The target was the ribosomal silencing factor RsfS from Ichthyocystis.

Target sequence: MDDLLHQLIINTLETHKAQDVVFLDTSSFSTIFDSMIVASVGNPRHVQALGRYLVEALRKDKYQIVGVEGEGDGNWILIDAGVTIIHIMLTEVREYYAIEELWNKSPGSSRK

Starting minibinder: MDKEQVKRYADLIKYLYQSKFRSLSRTVLIEAAIEEIEEYLEDNDDDDEDVDEFKKLIKEVREAEQ

Predicted complex (target, then binder):
């Protein structure tokens, strides 16, 4: 089930020209959701359009959508599909916050 | 991790804390960013206004989440 959900999300984002689509396994940091998918695009209208396309694709295939947040400003949209959270961000916003780097440091890594 | 990255994580916490996001992923992101800042602070607990601001931010967020 989760693999099909991930494939639908990634395929939808790539079909609609999202850049640098990244899958993050977050199960080691949370018991609430298992994964994040992060994607970026170059302008706010494209962020908003991707959000709508993804919601439509999830609904068409009857996946639950817990919530959709951030639609109005075009900087960062969060789509909560329960076990997977999708972040659609302007490229510059994604580069600044670098949220995927939070997962590159597993517990017990040698960072000081 | 250098101080510039820690400032960006602090900015992330502030953004998420003030945002309209209500998903539980907001909490997970905030907690992950706090853990990175705390790790920085273990090695860099100098008399520094940035360090003091990091500590204040973490305290405020954690008290609000209790």
């Amino acid at each position: 089930m989760d693999d099909l959900l991930h494939q639908l999300i990634i395929n939808t984002l790539e079909t609609h020209k999202a850049q640098d689509v990244v899958f993050l396994d977050t199960s080691s940091f949370s018991t609430i959701f298992d994964s994040m998918i992060v994607a970026s695009v170059g302008n706010p209208r494209h962020v908003q359009a991707l959000g709508r396309y993804l919601v439509e694709a999830l609904r068409k295939d009857k996946y639950q959508i817990v919530g959709v947040e951030g639609e109005g400003d075009g900087n960062w949209i969060l789509i909560d599909a329960g076990v997977t959270i999708i972040h659609i961000m302007l490229t510059e916003v994604r580069e600044y916050y670098a949220i995927e780097e939070l997962w590159n440091k597993s517990p017990g890594s040698s960072r000081k | 991790m250098d101080k510039e990255q820690v400032k960006r994580y602090a900015d992330l916490i502030k953004y998420l804390y003030q945002s309209k996001f209500r998903s539980l992923s907001r909490t997970v992101l905030i907690e992950a960013a706090i853990e990175e800042i705390e790790e920085y602070l273990e090695d860099n607990d100098d008399d520094d206004e940035d360090v003091d601001e990091f500590k204040k931010l973490i305290k405020e967020v954690r008290e609000a989440e209790q």

All structures and changes in binding described here were predicted by computation, not measured.

Trial 1 made two changes to the binder, Arg8→Pro and Phe21→Trp. Arg8, in the first helix, had packed against target Tyr96, and Phe21, in the following loop, against target Glu69, Trp76 and Leu78. The variant was a far better predicted binder and became the parent sequence. Both new residues kept those partners, and binder Tyr15 gained a hydrogen bond to target Asp73. The larger tryptophan ring may have covered its patch more fully, although the changes were not tested separately here.

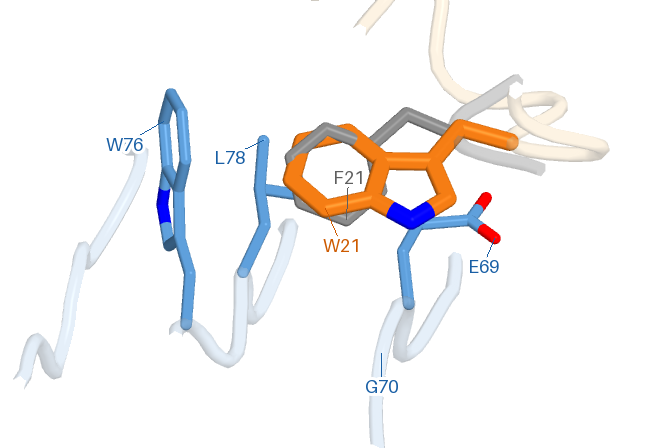
Phe21→Trp beside target Glu69, Gly70, Trp76 and Leu78, with the old side chain gray, the new one orange and target residues blue. Here and below, any dashes link polar atoms that lie close in one sampled model; the text counts only contacts that most of the models share.

Trial 2 combined Trp21→Arg with Val28→Tyr. Trp21 had rested on target Glu69, Trp76 and Leu78, and Val28, in the second helix, on target Phe33 and Trp103. Predicted binding was reduced, and the pair was dropped. Arg21 formed a salt bridge with target Asp73 and a hydrogen bond to the Trp76 backbone but no longer packed on Trp76 or Leu78, while Tyr28 still met both aromatic rings. Polar bonds may have been a poor exchange for nonpolar packing, or the tyrosine may have been too bulky.

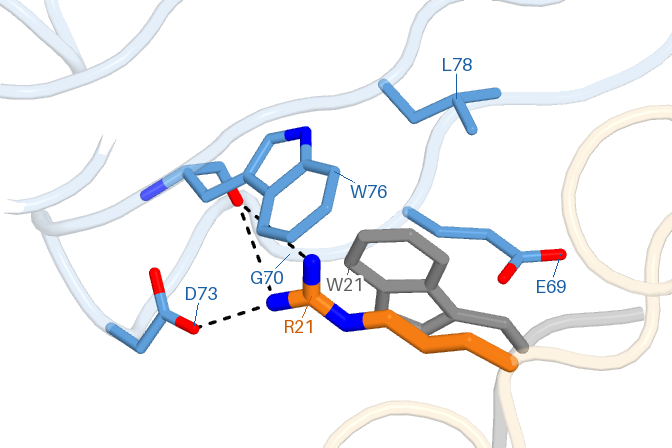
Trp21→Arg with target Glu69, Gly70, Asp73, Trp76 and Leu78.

Trial 3 introduced Ser25→Ala early in the binder's second helix, where serine had touched target Phe33 and Ile85. The change was expected to help and joined the parent sequence. Alanine kept both contacts, and binder Leu29 gained packing on target Trp76. A methyl group probably suited these nonpolar neighbors better than a hydroxyl, and alanine also favors helices.

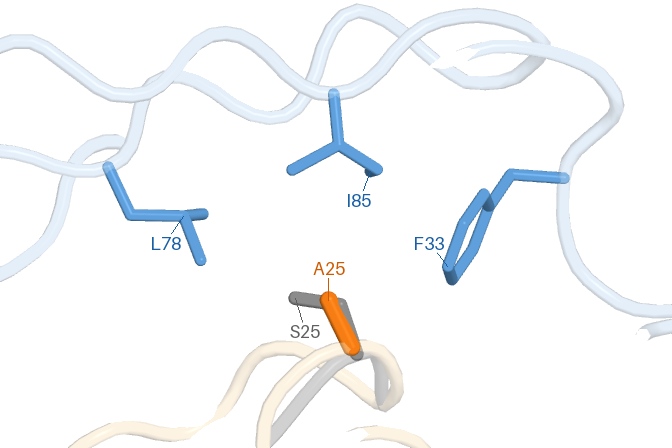
Ser25→Ala among target Phe33, Leu78 and Ile85.

In trial 4, Tyr9→Lys replaced a first-helix residue that had lain against target Leu102. Predicted binding was about the same, so tyrosine stayed. Lysine still reached Leu102 and added a salt bridge to target Glu101 and a hydrogen bond to the Tyr97 backbone, while binder Glu36 lost its salt bridge to target Lys105. Polar bonds near the surface compete with water, which may explain the lack of gain.

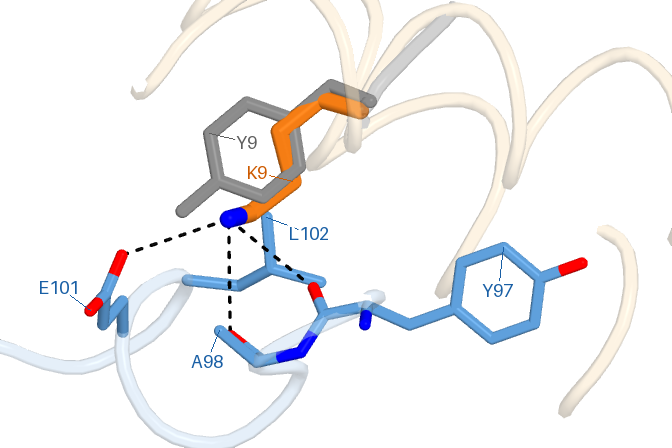
Tyr9→Lys near target Tyr97, Ala98, Glu101 and Leu102.

Trial 5 paired Leu12→Lys with Trp21→His. Leu12, in the first helix, had sat among target Trp76, Tyr97 and Ile99, and Trp21 had covered target Glu69, Gly70, Trp76 and Leu78. The variant was expected to be a much weaker binder and was discarded. It could not be placed reliably on the target. A charge in a hydrophobic site and a smaller, more polar ring were both plausible causes.

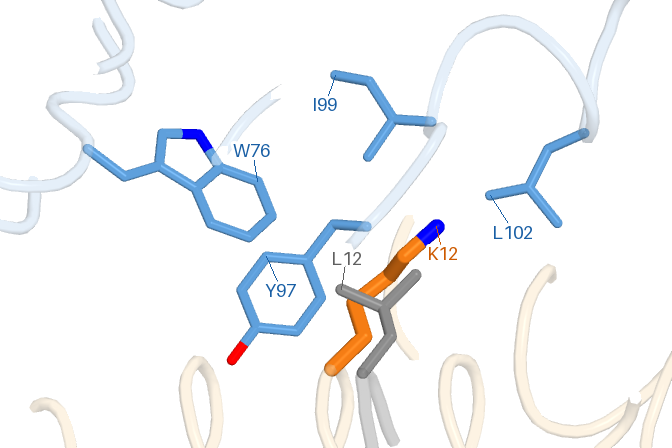
Leu12→Lys with target Trp76, Tyr97, Ile99 and Leu102.

Trial 6 made Pro8→Arg and Ile37→Val. Pro8 had touched target Tyr96, whereas Ile37, in the second helix, had no persistent target contact. Predicted binding was essentially unchanged, and neither was kept. Arg8 packed on Tyr96 and Val37 stayed clear of the target. This tolerance for the original arginine suggested, without proving it, that Trp21 had supplied most of the gain in trial 1.

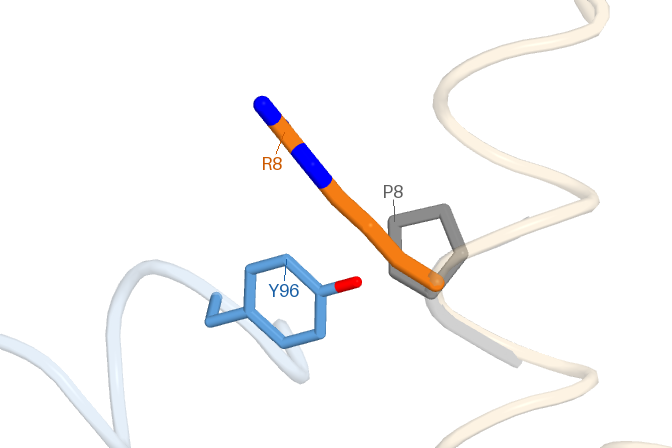
Pro8→Arg next to target Tyr96.

Trial 7 tested Tyr17→Leu in the first helix and Asp52→Val in the third. Neither old residue had been in regular contact with the target. The pair made no clear difference to predicted binding and was left out. The replacements also lay outside the interface, the likely reason, although binder Leu12, Leu16 and Trp21 lost some packing.

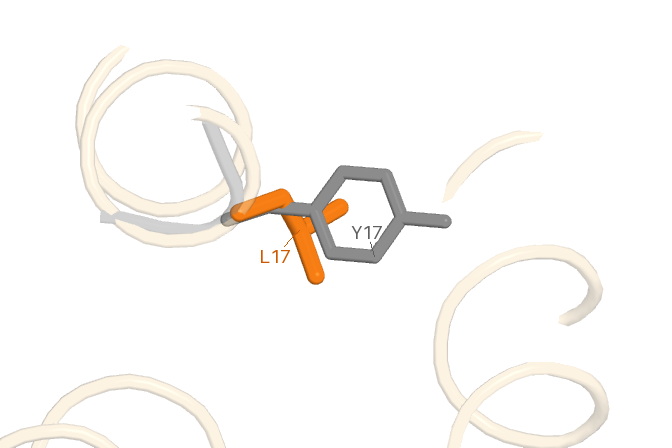
Tyr17→Leu, with no target residue near enough to draw.

In trial 8, Tyr9→Phe removed the hydroxyl from the binder ring that had packed on target Leu102. The variant was predicted to bind about as tightly as the parent sequence, which was retained. Phenylalanine made the same contact, so the hydroxyl appeared dispensable.

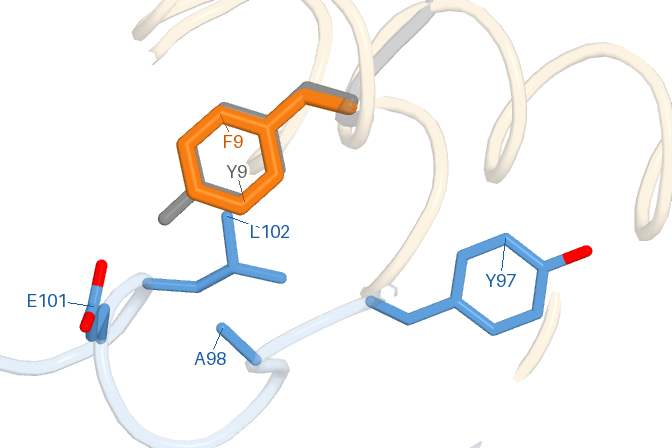
Tyr9→Phe beside target Tyr97, Ala98, Glu101 and Leu102.

Trial 9 made the same swap further along the helix, Tyr15→Phe. Tyr15 had hydrogen-bonded to target Asp73 and leaned on Trp76 and Tyr97. Predicted binding held steady, and the change was not adopted. Phe15 kept only the Trp76 contact, suggesting that the hydrogen bond had been worth little.

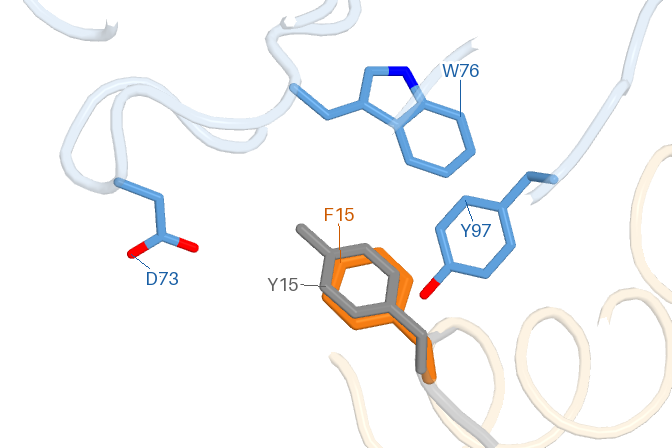
Tyr15→Phe with target Asp73, Trp76 and Tyr97.

In trial 10, Glu39→Asp shortened a second-helix side chain that had formed a salt bridge with target Lys105. This was expected neither to help nor to hurt, and glutamate remained. Aspartate only grazed Lys105. The bridge, probably exposed to water, seemed to contribute little.

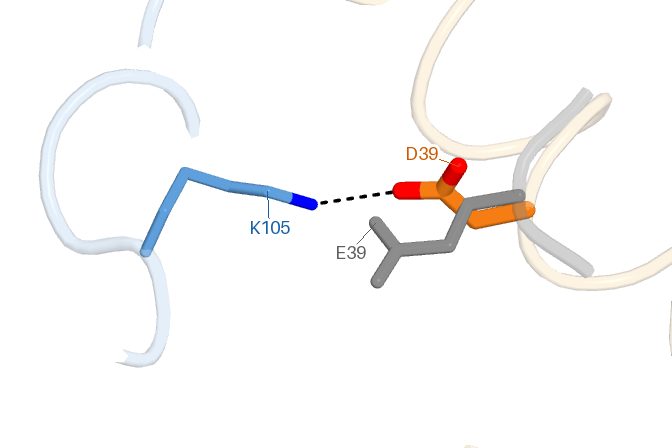
Glu39→Asp opposite target Lys105.

Trial 11 introduced Leu29→Ala in the second helix, where leucine had nestled against target Trp76, Ile99 and Trp103. The result was a poorer predicted binder, so leucine was retained. Alanine made only glancing contact with target Leu102 and Trp103, probably leaving a gap in the hydrophobic center of the interface.

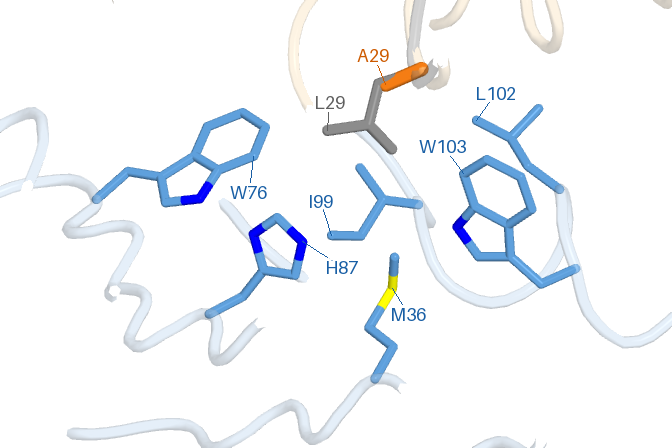
Leu29→Ala amid target Met36, Trp76, His87, Ile99, Leu102 and Trp103.

Trial 12 tested Pro8→Leu at the binder position facing target Tyr96. The variant was predicted to bind more weakly and was set aside. Leucine still packed on Tyr96, but binder Tyr15 lost its hydrogen bond to target Asp73, and Leu29 its contact with target Trp76. The binder may have shifted, though the contacts did not explain why leucine fared worse than proline or arginine.

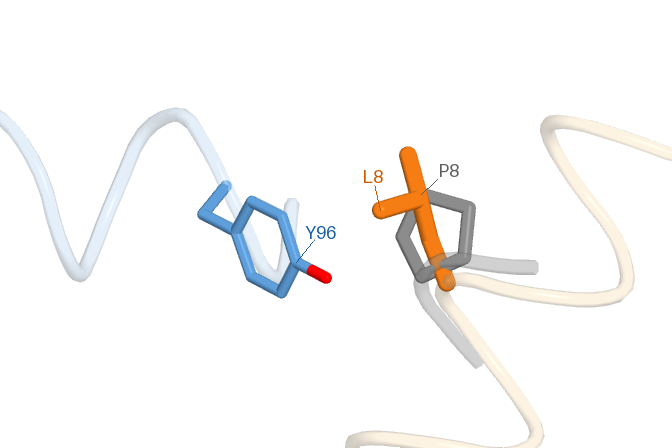
Pro8→Leu next to target Tyr96.

Trial 13 combined Asp11→Glu and Ala33→Glu. Asp11, in the first helix, had both hydrogen-bonded to and packed on target Tyr96, while Ala33, in the second, had just brushed target Leu102. Predicted binding was sharply reduced, and both were rejected. No dependable bound structure emerged. The longer acid at 11 may have spoiled the bond's geometry, or the one at 33 may have crowded a charge against Leu102.

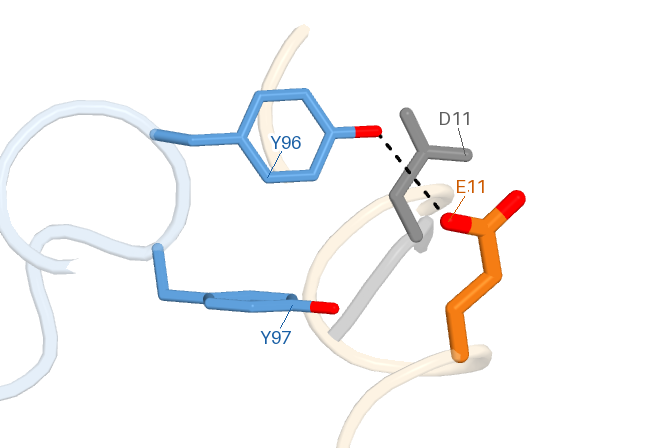
Asp11→Glu with target Tyr96 and Tyr97.

Trial 14 brought together Tyr9→Lys and Glu39→Asp, replacing the binder residues that had met target Leu102 and Lys105, respectively. Predicted binding stayed level, and the parent sequence stood. Lys9 again touched Leu102 and bonded to target Glu101 and the Tyr97 backbone, while Asp39 had no lasting contact. As with each change alone, rearranging these polar bonds appeared to matter little.

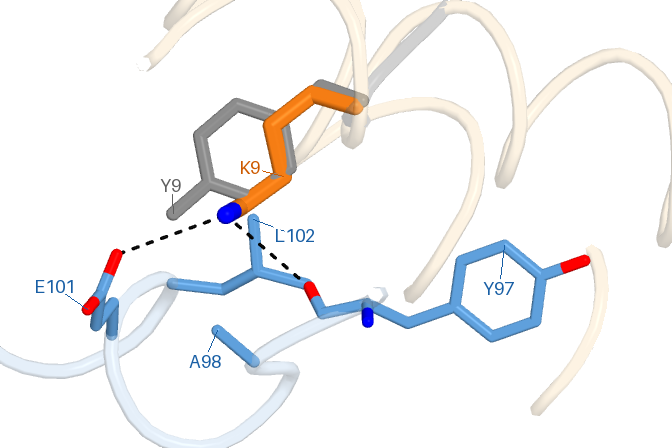
Tyr9→Lys alongside target Tyr97, Ala98, Glu101 and Leu102.

In trial 15, Tyr9→Leu put an aliphatic side chain where the binder's ring had met target Leu102. The variant was a comparable predicted binder and was not carried forward. Leucine only skimmed target Tyr97 and Leu102, implying that close packing was not required here.

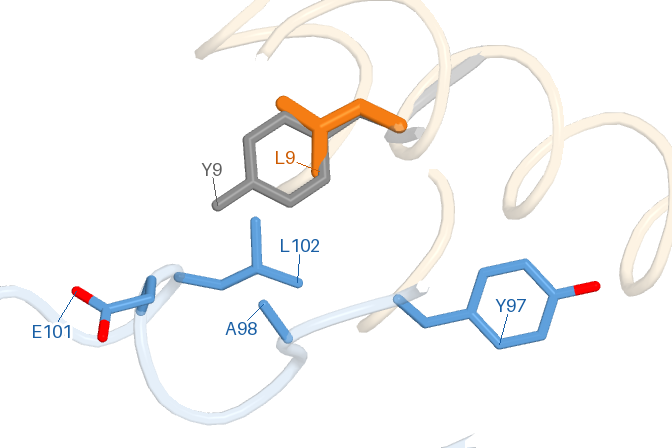
Tyr9→Leu near target Tyr97, Ala98, Glu101 and Leu102.

Trial 16 made the single change Leu12→Arg, at the binder position bordered by target Trp76, Tyr97 and Ile99. It was expected to hurt greatly and was discarded. Arginine packed on Tyr97 and Ile99 and hydrogen-bonded to the Tyr97 backbone, but both it and binder Leu29 lost contact with target Trp76. The site appeared to tolerate a long, charged side chain badly, consistent with the lysine variant in trial 5.

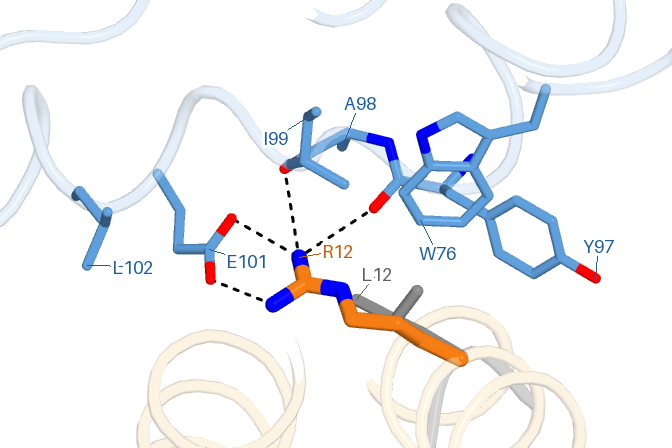
Leu12→Arg among target Trp76, Tyr97, Ala98, Ile99, Glu101 and Leu102.

In trial 17, Tyr15→Asn removed the binder side chain that had reached target Asp73, Trp76 and Tyr97. Predicted binding hardly moved, and tyrosine was kept. Asparagine retained just a faint contact with Tyr97, so even the ring seemed optional, despite its several partners.

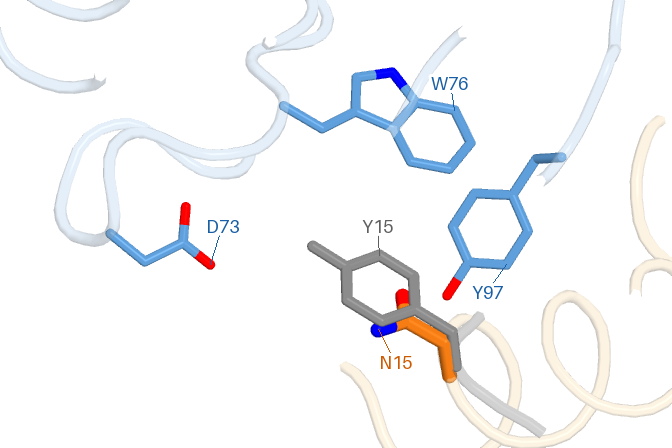
Tyr15→Asn with target Asp73, Trp76 and Tyr97.

Trial 18 introduced Trp21→Ala, taking away the loop ring that had spanned target Glu69, Gly70, Trp76 and Leu78. The variant was predicted to bind far more weakly and was dropped. Alanine made no consistent contact, and neighboring binder residues rearranged: Arg22 lost its backbone hydrogen bond to target Glu69, and Ser23 let go of target Asp80 while gaining a bond to Glu69. Tryptophan had probably both supplied packing and held the loop in position.

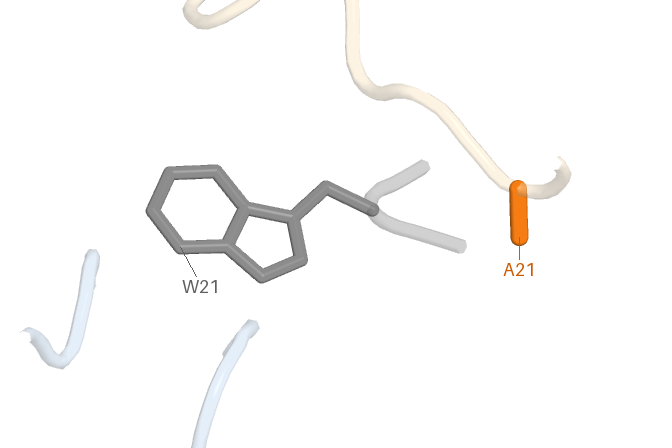
Trp21→Ala, with the parent binder overlaid on the variant's pose and no target residue near enough to draw.

The best design overall came from trial 3 and carried Arg8→Pro, Phe21→Trp and Ser25→Ala. It was a far better predicted binder than the starting design, with a confidently modelled interface.

Final sequence: MDKEQVKPYADLIKYLYQSKWRSLARTVLIEAAIEEIEEYLEDNDDDDEDVDEFKKLIKEVREAEQ

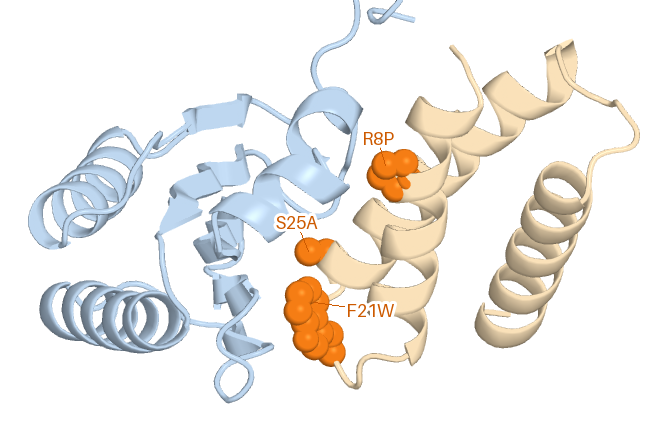
The final complex, with the target pale blue, the binder pale orange and the side chains that differed from the start as orange spheres.

The predictions favored a binder that covered the target's hydrophobic surface around Trp76. The best-supported anchors were a large aromatic residue at binder position 21, tryptophan over target Trp76 and Leu78, and leucines at 12 and 29, which together reached target Trp76, Tyr97, Ile99 and Trp103. Small, nonpolar alanine was preferred to serine at 25, against target Phe33 and Ile85. Proline or arginine suited position 8 better than leucine.

Binder Asp11, Val28 and Ala33 were safest left alone, although each was changed only as part of a pair. The hydrogen bonds from binder Arg22 and Ser23 to target Glu69 and Asp80 belonged to the final interface but were not tested directly. Positions 9, 15 and 39 accepted every replacement tried, and added polar bonds at 9 brought no predicted benefit. Above all, the predictions favored avoiding a positive charge at 12 and any trimming of the large nonpolar side chains at 21 and 29.